# Substitutions in a minibinder against very short patch repair endonuclease

The target is bacterial very short patch repair endonuclease.

Target sequence: MRARRKPMTRSENMARVKSKNTKPEVYLRKLLWHEGLRYRINYKDLSGKPDIYLPGYRTAIFVNGCFWHLHEGCKLSTIPKTNYDFWKEKLEGNAERDKRNYKKLEALGINVVVVWGCEIKEMMKSEETERDFIKKLVNLITAKEQS

Starting binder sequence: QELSERNRRFVLAIAMELMDKGMDDDEVIELLDFMSHTPQKDDDGNEITVPQDLADDIFERWREQQ

Predicted starting complex, target first:
């Protein structure tokens, strides 16, 4: 993918930067739609304003960039060496806010599911990975209904 | 003038480090957008500004190193 890609034009860069509905979020929403799941997007009435909320399953899905949310075990979870104190404060603060938001939702009986940017990238590269992931995701969404 | 070049090198250093760890083009664009709207200071306390056209320069430099 990377080796074949042409540099983006300035206009294309700005269009991507202006969109808050990132390519990963749109990709995931299409997969959920094809599974027949009903959801709302950018649900701001809930703590953390989850990217996707499925009312019928009381499930909130956060699509988290690995850098911005410090995905544990991911190469991108490393705080940049340049301007380290700034990035440490910013990124660790994001992760702490995430924890607080997830705890608040769980206290309300809402199931919290996090989908990481790196996971979506792997799904986009492989139909087998995509199928395996969406099966797992659907199980995470529907498991609470059985308890 | 020299401050502008210092700013470019500062931002390039961050972006290139993250691309080495697997940050893709869209994520770099998001990073630059964040930095352009968030006042930052270097280790010496100088204000850092992010040129809007830096993304193309970053991607060209990265592609040449691959």
């Amino acid at each position: 993918m990377r080796a074949r890609r042409k540099p983006m034009t300035r206009s294309e860069n700005m269009a991507r930067v202006k969109s808050k509905n990132t390519k990963p979020e749109v990709y995931l929403r299409k997969l959920l739609w094809h599974e027949g799941l009903r959801y709302r997007i950018n649900y701001k009435d809930l703590s953390g304003k989850p990217d996707i909320y499925l009312p019928g399953y009381r499930t909130a899905i956060f699509v988290n960039g690995c850098f911005w949310h410090l995905h544990e075990g991911c190469k991108l979870s490393t705080i940049p060496k340049t301007n380290y104190d700034f990035w440490k404060e910013k990124l660790e603060g994001n992760a702490e806010r995430d924890k607080r938001n997830y705890k608040k939702l769980e206290a309300l009986g809402i199931n919290v599911v996090v989908v990481w940017g790196c996971e979506i990238k792997e799904m986009m590269k492989s139909e087998e990975t995509e199928r395996d992931f969406i099966k797992k995701l659907v199980n995470l969404i529907t498991a609470k209904e059985q308890s | 003038q020299e401050l502008s070049e210092r700013n470019r090198r500062f931002v390039l250093a961050i972006a290139m480090e993250l691309m080495d760890k697997g940050m893709d083009d869209d994520e770099v664009i998001e990073l630059l957008d964040f930095m352009s709207h968030t006042p930052q200071k270097d280790d010496d306390g100088n204000e850092i500004t992010v040129p809007q056209d830096l993304a193309d320069d970053i991607f060209e430099r990265w592609r040449e190193q691959q």

All structures and binding effects here are model predictions, and experiments might show otherwise.

## The aromatic patch and its rim

Mutant 1, I14M/K21E/F34L/A55G, is far less likely to bind than the starting design, by the model, and has no reliable pose. In the starting binder, F34 on helix 2 rests against the target's W68, F86, W87 and K90, a largely aromatic surface that a smaller leucine would probably cover less well. Binder I14 and K21 also contact the target, at T82 and T78, and glycine may loosen helix 3, so the cause is not isolated. The starting design remains the reference, the best design so far.

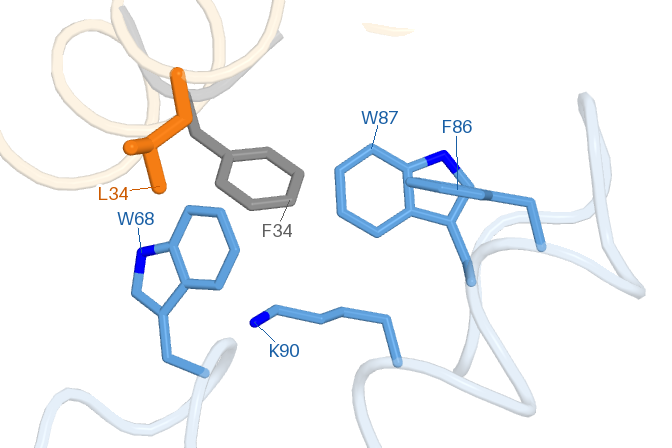
F34L near target W68, F86, W87 and K90, overlaid on the reference pose, with the old side chain gray, the new one orange and target residues blue. Dashes in these pictures mark polar contacts in a single prediction; only those that persist from model to model count as bonds in the text.

With Q40T/D56V (mutant 2), predicted affinity falls sharply, and the model cannot place the binder with confidence. Q40, on the binder's strand, hydrogen-bonds to target N83 and lies against F86; threonine may be too short to do both. Binder D56 only grazes the target, though its replacement could also contribute.

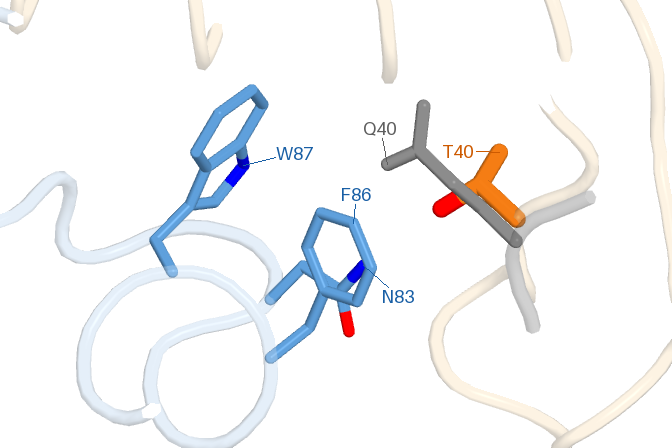
Q40T overlaid on the reference pose, with target N83, F86 and W87.

K21F/K41H (mutant 3) also brings a large fall in predicted affinity, leaving no dependable complex. Binder K21 lies along target T78, where a rigid ring may fit less readily than a flexible chain. Binder K41 bonds to target N83 through its backbone, which histidine could in principle still do, so that contact offers no clear explanation.

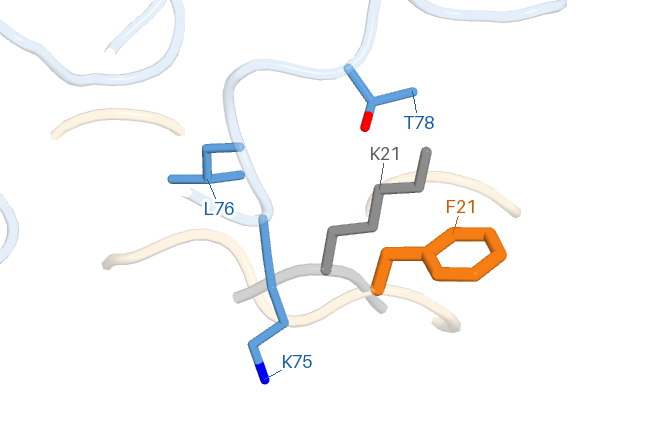
K21F overlaid on the reference pose, with target K75, L76 and T78.

By the model, D24E/L31S/Q52E/R63V (mutant 4) is much less likely to bind, and its position is uncertain. Binder L31 sits against target F67, W68 and W87, and a small, polar serine would plausibly leave those rings poorly covered. The substitution at D24 also lengthens a side chain that forms a salt bridge with target K121. Binder Q52 and R63 have no persistent target contact in the reference.

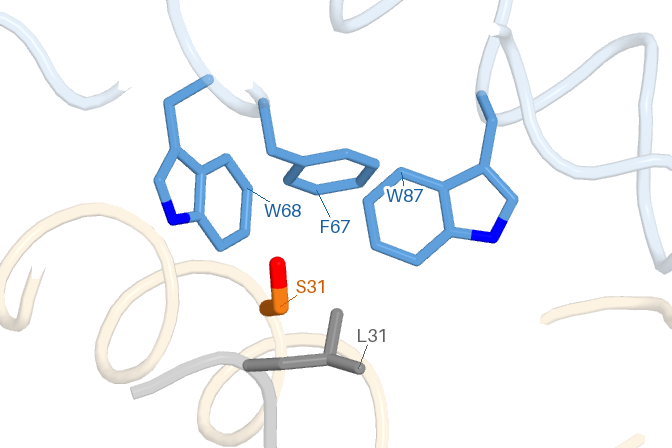
L31S overlaid on the reference pose, with target F67, W68 and W87.

## Helix 1 and neighboring contacts

For F10I/E17K/D26E/E27F (mutant 5), predicted affinity drops steeply and no trustworthy pose emerges. Binder E17 lies against target P80 and K81 and hydrogen-bonds to the K81 backbone; lysine cannot accept such a bond with its side chain. The other substitutions remove the binder's F10 ring from target T82 and N83, lengthen the partner of target R16, and remove an acid paired with target K121. Any of these could matter.

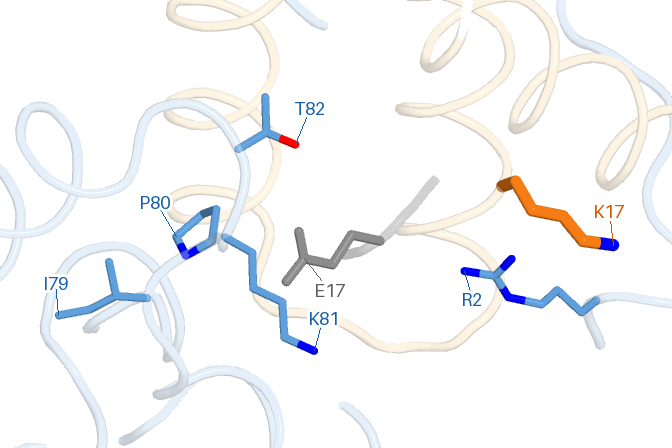
E17K overlaid on the reference pose, with target I79, P80, K81 and T82.

Mutant 6, L18F/F34Y, is less likely to bind, by the model, although it retains a pose. Binder position 18 still meets target F67 and P80, and position 34 still meets W68, F86, W87 and K90. These unchanged partners do not explain the decline. The added ring or hydroxyl may simply fit less well.

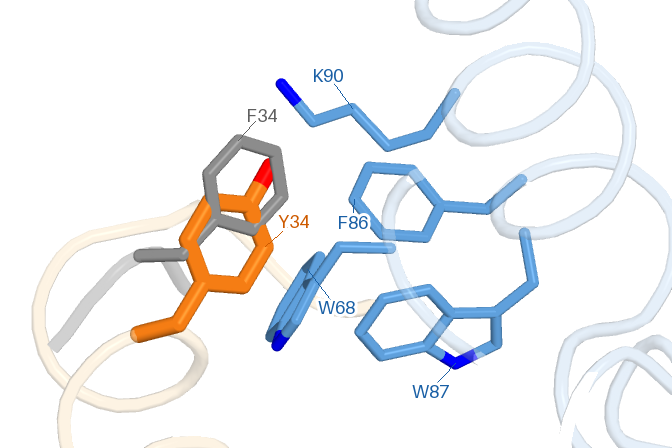
F34Y with target W68, F86, W87 and K90.

Predicted affinity falls a long way with F10H/E17F (mutant 7), whose placement is unreliable. Histidine makes the binder's contact with target T82 and N83 more polar, while phenylalanine at 17 cannot hydrogen-bond to the target's K81 backbone. As mutant 5 changes both positions too, their effects cannot be separated.

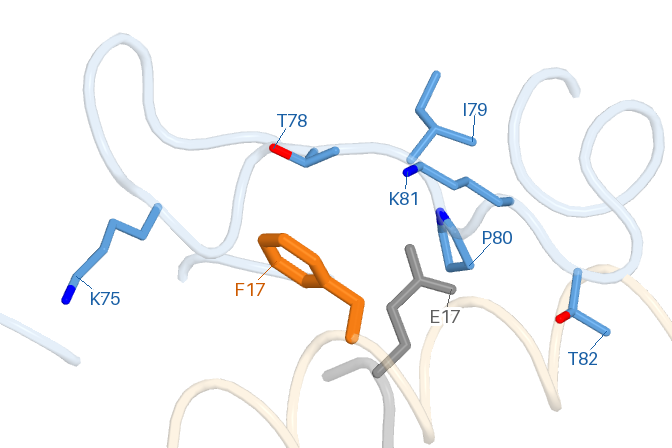
E17F overlaid on the reference pose, with target T78, I79, P80, K81 and T82.

E30Q/Q40F (mutant 8) is far less likely to bind, by the model, and yields no credible pose. Binder E30 only brushes target W68, whereas replacing Q40 removes the amide that bonds to target N83. Together with mutant 2, this suggests that position 40 needs both reach and polarity. None of the substitutions so far is carried forward.

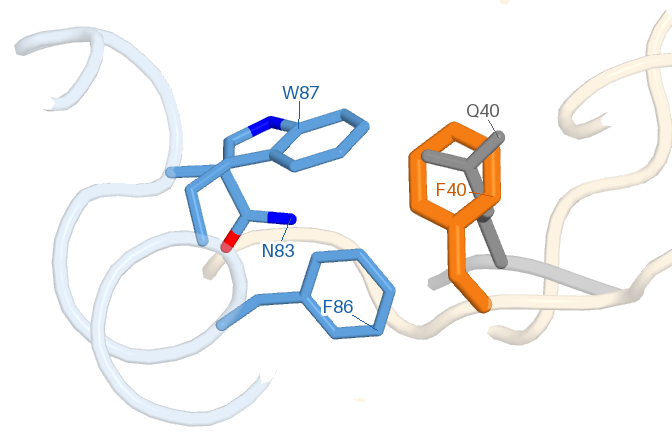
Q40F with target N83, F86 and W87.

## Helices 2 and 3 at the target's N-terminal helix

With D25E/I29L (mutant 9), predicted affinity rises, and this design becomes the reference. On binder helix 2, I29 contacts target N13 and V17, whereas L29 contacts M14 and V17, a more hydrophobic pair. Position 25 trades a glancing contact with target R2 for one with V17. Leucine may fit this surface better, and both new residues generally favor helices more than those they replace, but neither is tested alone.

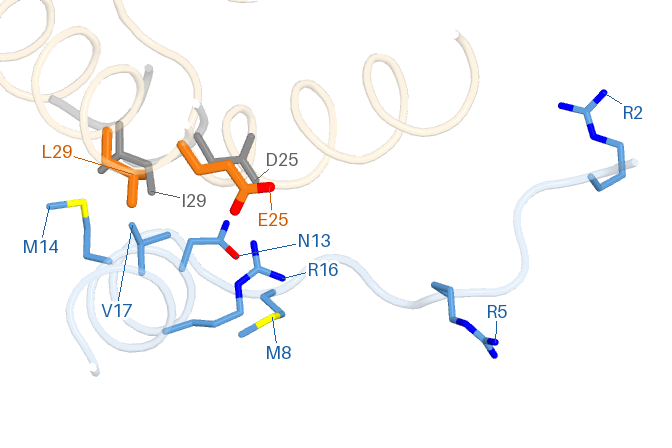
I29L and D25E with target R2, N13, M14, R16 and V17.

G22M/L29W/D56F/F59W (mutant 10) lowers predicted affinity greatly and leaves the binder without a well-defined position. Every substitution adds bulk. Tryptophan may crowd target M14 and V17, and methionine replaces a binder loop glycine, near target L76 and K121, that may be needed for the turn. Binder D56 and F59 make little or no target contact beforehand. The reference stands.

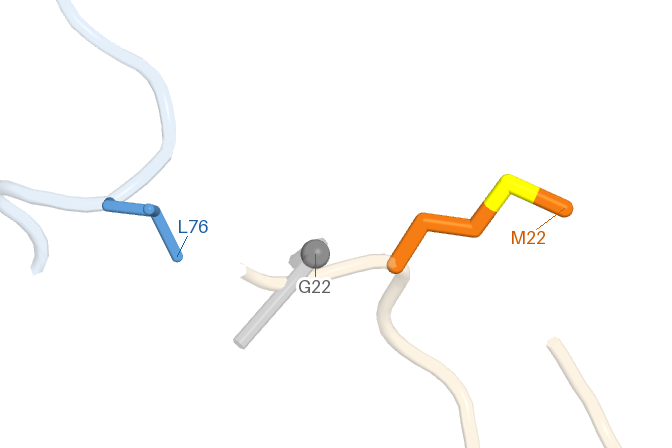
G22M overlaid on the reference pose, with target L76.

Mutant 11, L18I/F59Y, is more likely to bind, by the model, and replaces the reference. Binder I18 keeps the contacts with target F67 and P80 and adds W87. On helix 3, F59 has no lasting target contact, but Y59 lies against target R10 and hydrogen-bonds to N13, a bond that phenylalanine's side chain cannot make.

The pose also shifts. Binder I14 moves from target P80 to W87, and binder E17 gains hydrogen bonds to the side chain and backbone of target T82. Binder D24 loses its salt bridge with target K121, and binder L29 leaves target M14. The predicted gain may come from either substitution or from the rearrangement as a whole.

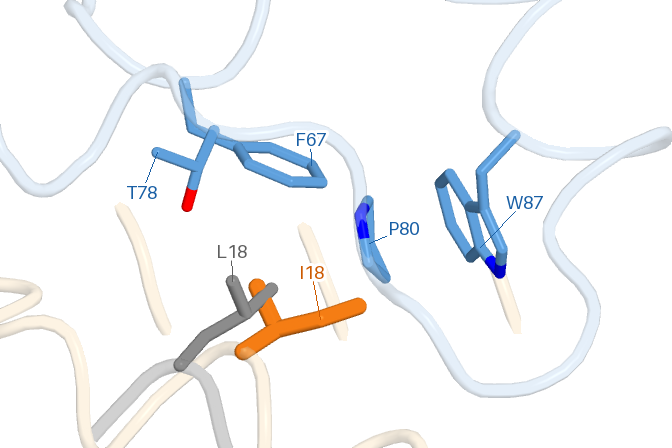
L18I with target F67, T78, P80 and W87.

Under I18V/Q52E (mutant 12), predicted affinity falls sharply, and the reference is retained. Binder V18, one carbon smaller, still touches target F67 and P80 but no longer reaches W87. Binder E52 forms a salt bridge with target R10 in place of the side-chain and backbone hydrogen bonds of Q52. Elsewhere, binder K21 loses its hydrogen bonds to target T78, and binder Q40 its bond to target W87. A looser fit around the smaller valine is a plausible cause.

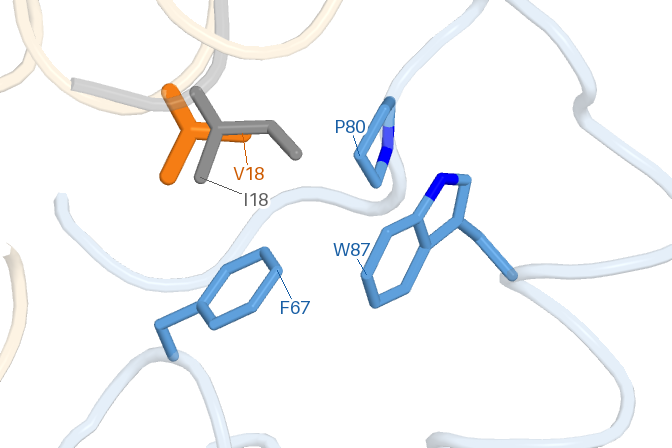
I18V with target F67, P80 and W87.

## Around target W87, K121 and R10

By the model, I14M/E17R/L32A/D33Y (mutant 13) is much less likely to bind, with no convincing pose. Arginine at binder position 17 cannot be expected to reproduce the glutamate's hydrogen bonds to target K81 and T82. The other substitutions alter the binder's packing on target T82 and W87 at position 14, trim its contact with target R10 at 32, and remove the acid paired with target K18 at 33. Their individual effects are unresolved.

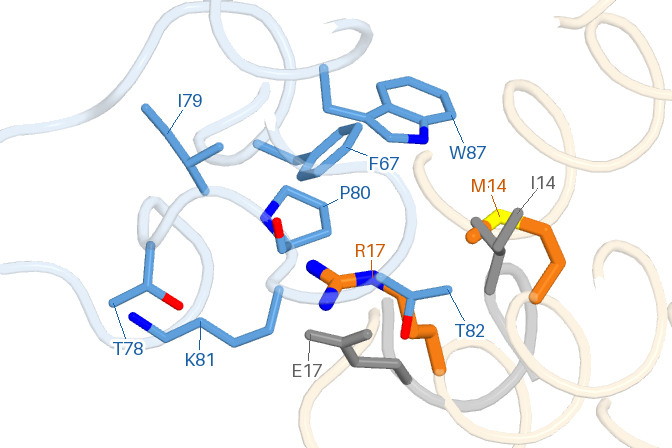
E17R and I14M overlaid on the reference pose, with target P80, K81, T82 and W87.

D24E/Y59I (mutant 14) causes a large drop in predicted affinity, and the model settles on no firm placement. Isoleucine lacks the ring and hydroxyl with which binder Y59 engages target R10 and N13. The longer acid at binder position 24, beside target K121, also appears in mutant 4 and cannot be dismissed.

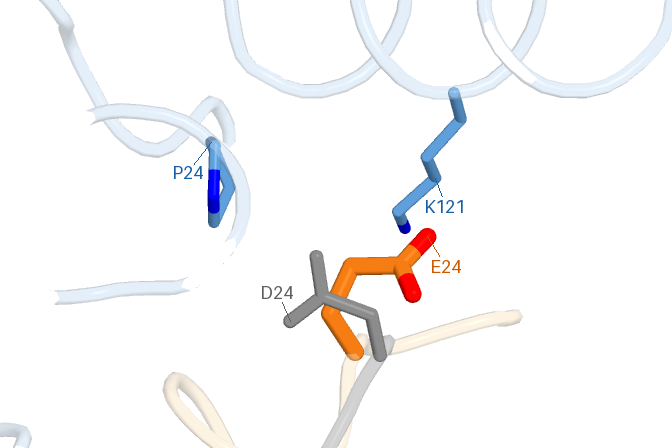
D24E overlaid on the reference pose, with target P24 and K121.

Mutant 15, D20G/E27A/L31I/D56S, is far less likely to bind, by the model, and again lacks a reliable pose. It removes the acids through which binder E27 and D56 pair with target K121 and R10. It also changes the branching of binder L31 against target W68 and W87, and puts a potentially destabilizing glycine in helix 1. Mutants 13 to 15 all leave the reference unchanged.

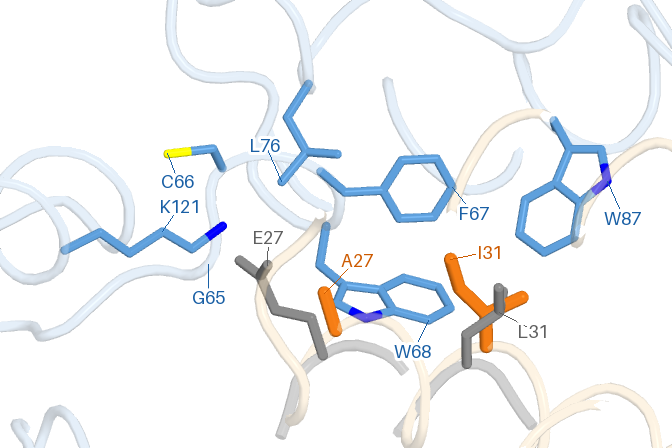
L31I and E27A overlaid on the reference pose, with target F67, W68, W87 and K121.

Predicted affinity rises with I14E/E30M/Q52E/D57E (mutant 16), which becomes the reference. Binder E14 stays against target T82 and hydrogen-bonds to W87 where isoleucine only packed, probably accepting the indole NH; binder Q40 gives up its own bond to W87. Binder E52 forms a salt bridge with target R10 while keeping the backbone hydrogen bond. Binder M30 contacts target V17, as E30 does, but offers a nonpolar surface, and position 57 remains without a steady target contact.

Elsewhere, binder D24 regains its salt bridge with target K121, while binder G22 loses a backbone bond to K121 and binder D26 loses contact with target T22. No single substitution can be credited. Q52E is tolerated here, however, which points toward I18V as the liability in mutant 12.

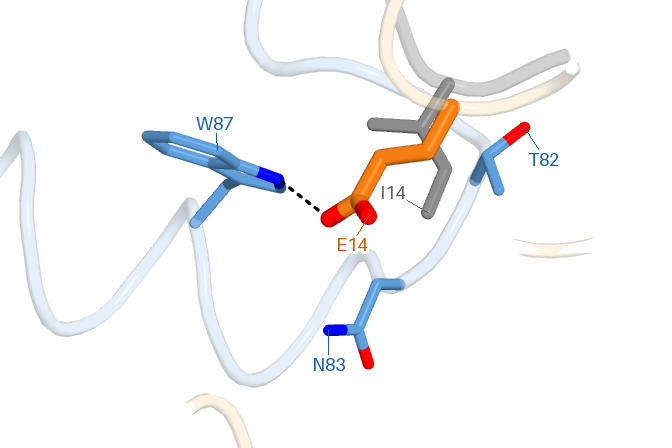
I14E with target T82, N83 and W87.

## The complex as a whole

Mutant 16 is the best design overall. It carries I14E/L18I/D25E/I29L/E30M/Q52E/D57E/F59Y, has a confidently modelled interface, and is far more likely to bind than the starting design, by the model.

Final binder sequence: QELSERNRRFVLAEAMEIMDKGMDEDEVLMLLDFMSHTPQKDDDGNEITVPEDLADEIYERWREQQ

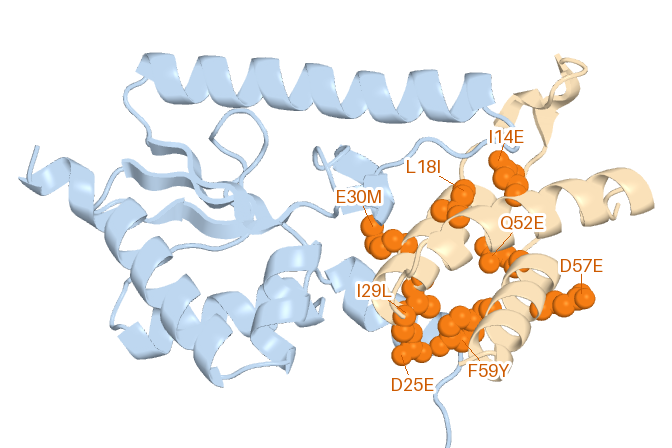
The whole final complex, with the target pale blue, the binder pale orange and side chains that differ from the start as orange spheres.

## What the target wants from a binder

The predictions favor closely fitted hydrophobic side chains over target F67, W68, P80, F86 and W87, supplied by binder I18, M23, L31 and F34. Beside these, binder F10 covers target T82 and N83. The rim favors hydrogen-bonding residues with enough reach: binder E14 for target W87, E17 for K81 and T82, K21 for T78, and Q40 for N83, which the backbone of binder K41 also engages.

At the target's N-terminal helix, the predictions favor binder Y59 against R10 and N13, with nonpolar packing from binder L29, M30 and L32. Acids complement the target's basic residues: binder E52 and D56 face R10, D26 faces R16, D33 faces K18, and D24 and E27 face K121.

The predictions argue against shrinking or reshaping binder I18, L31 and F34, putting a base or ring at 17, replacing Q40 or Y59, adding large rings at 29 and 56, and removing paired acids. Because every mutant combines substitutions, these preferences are inferences from groups of changes.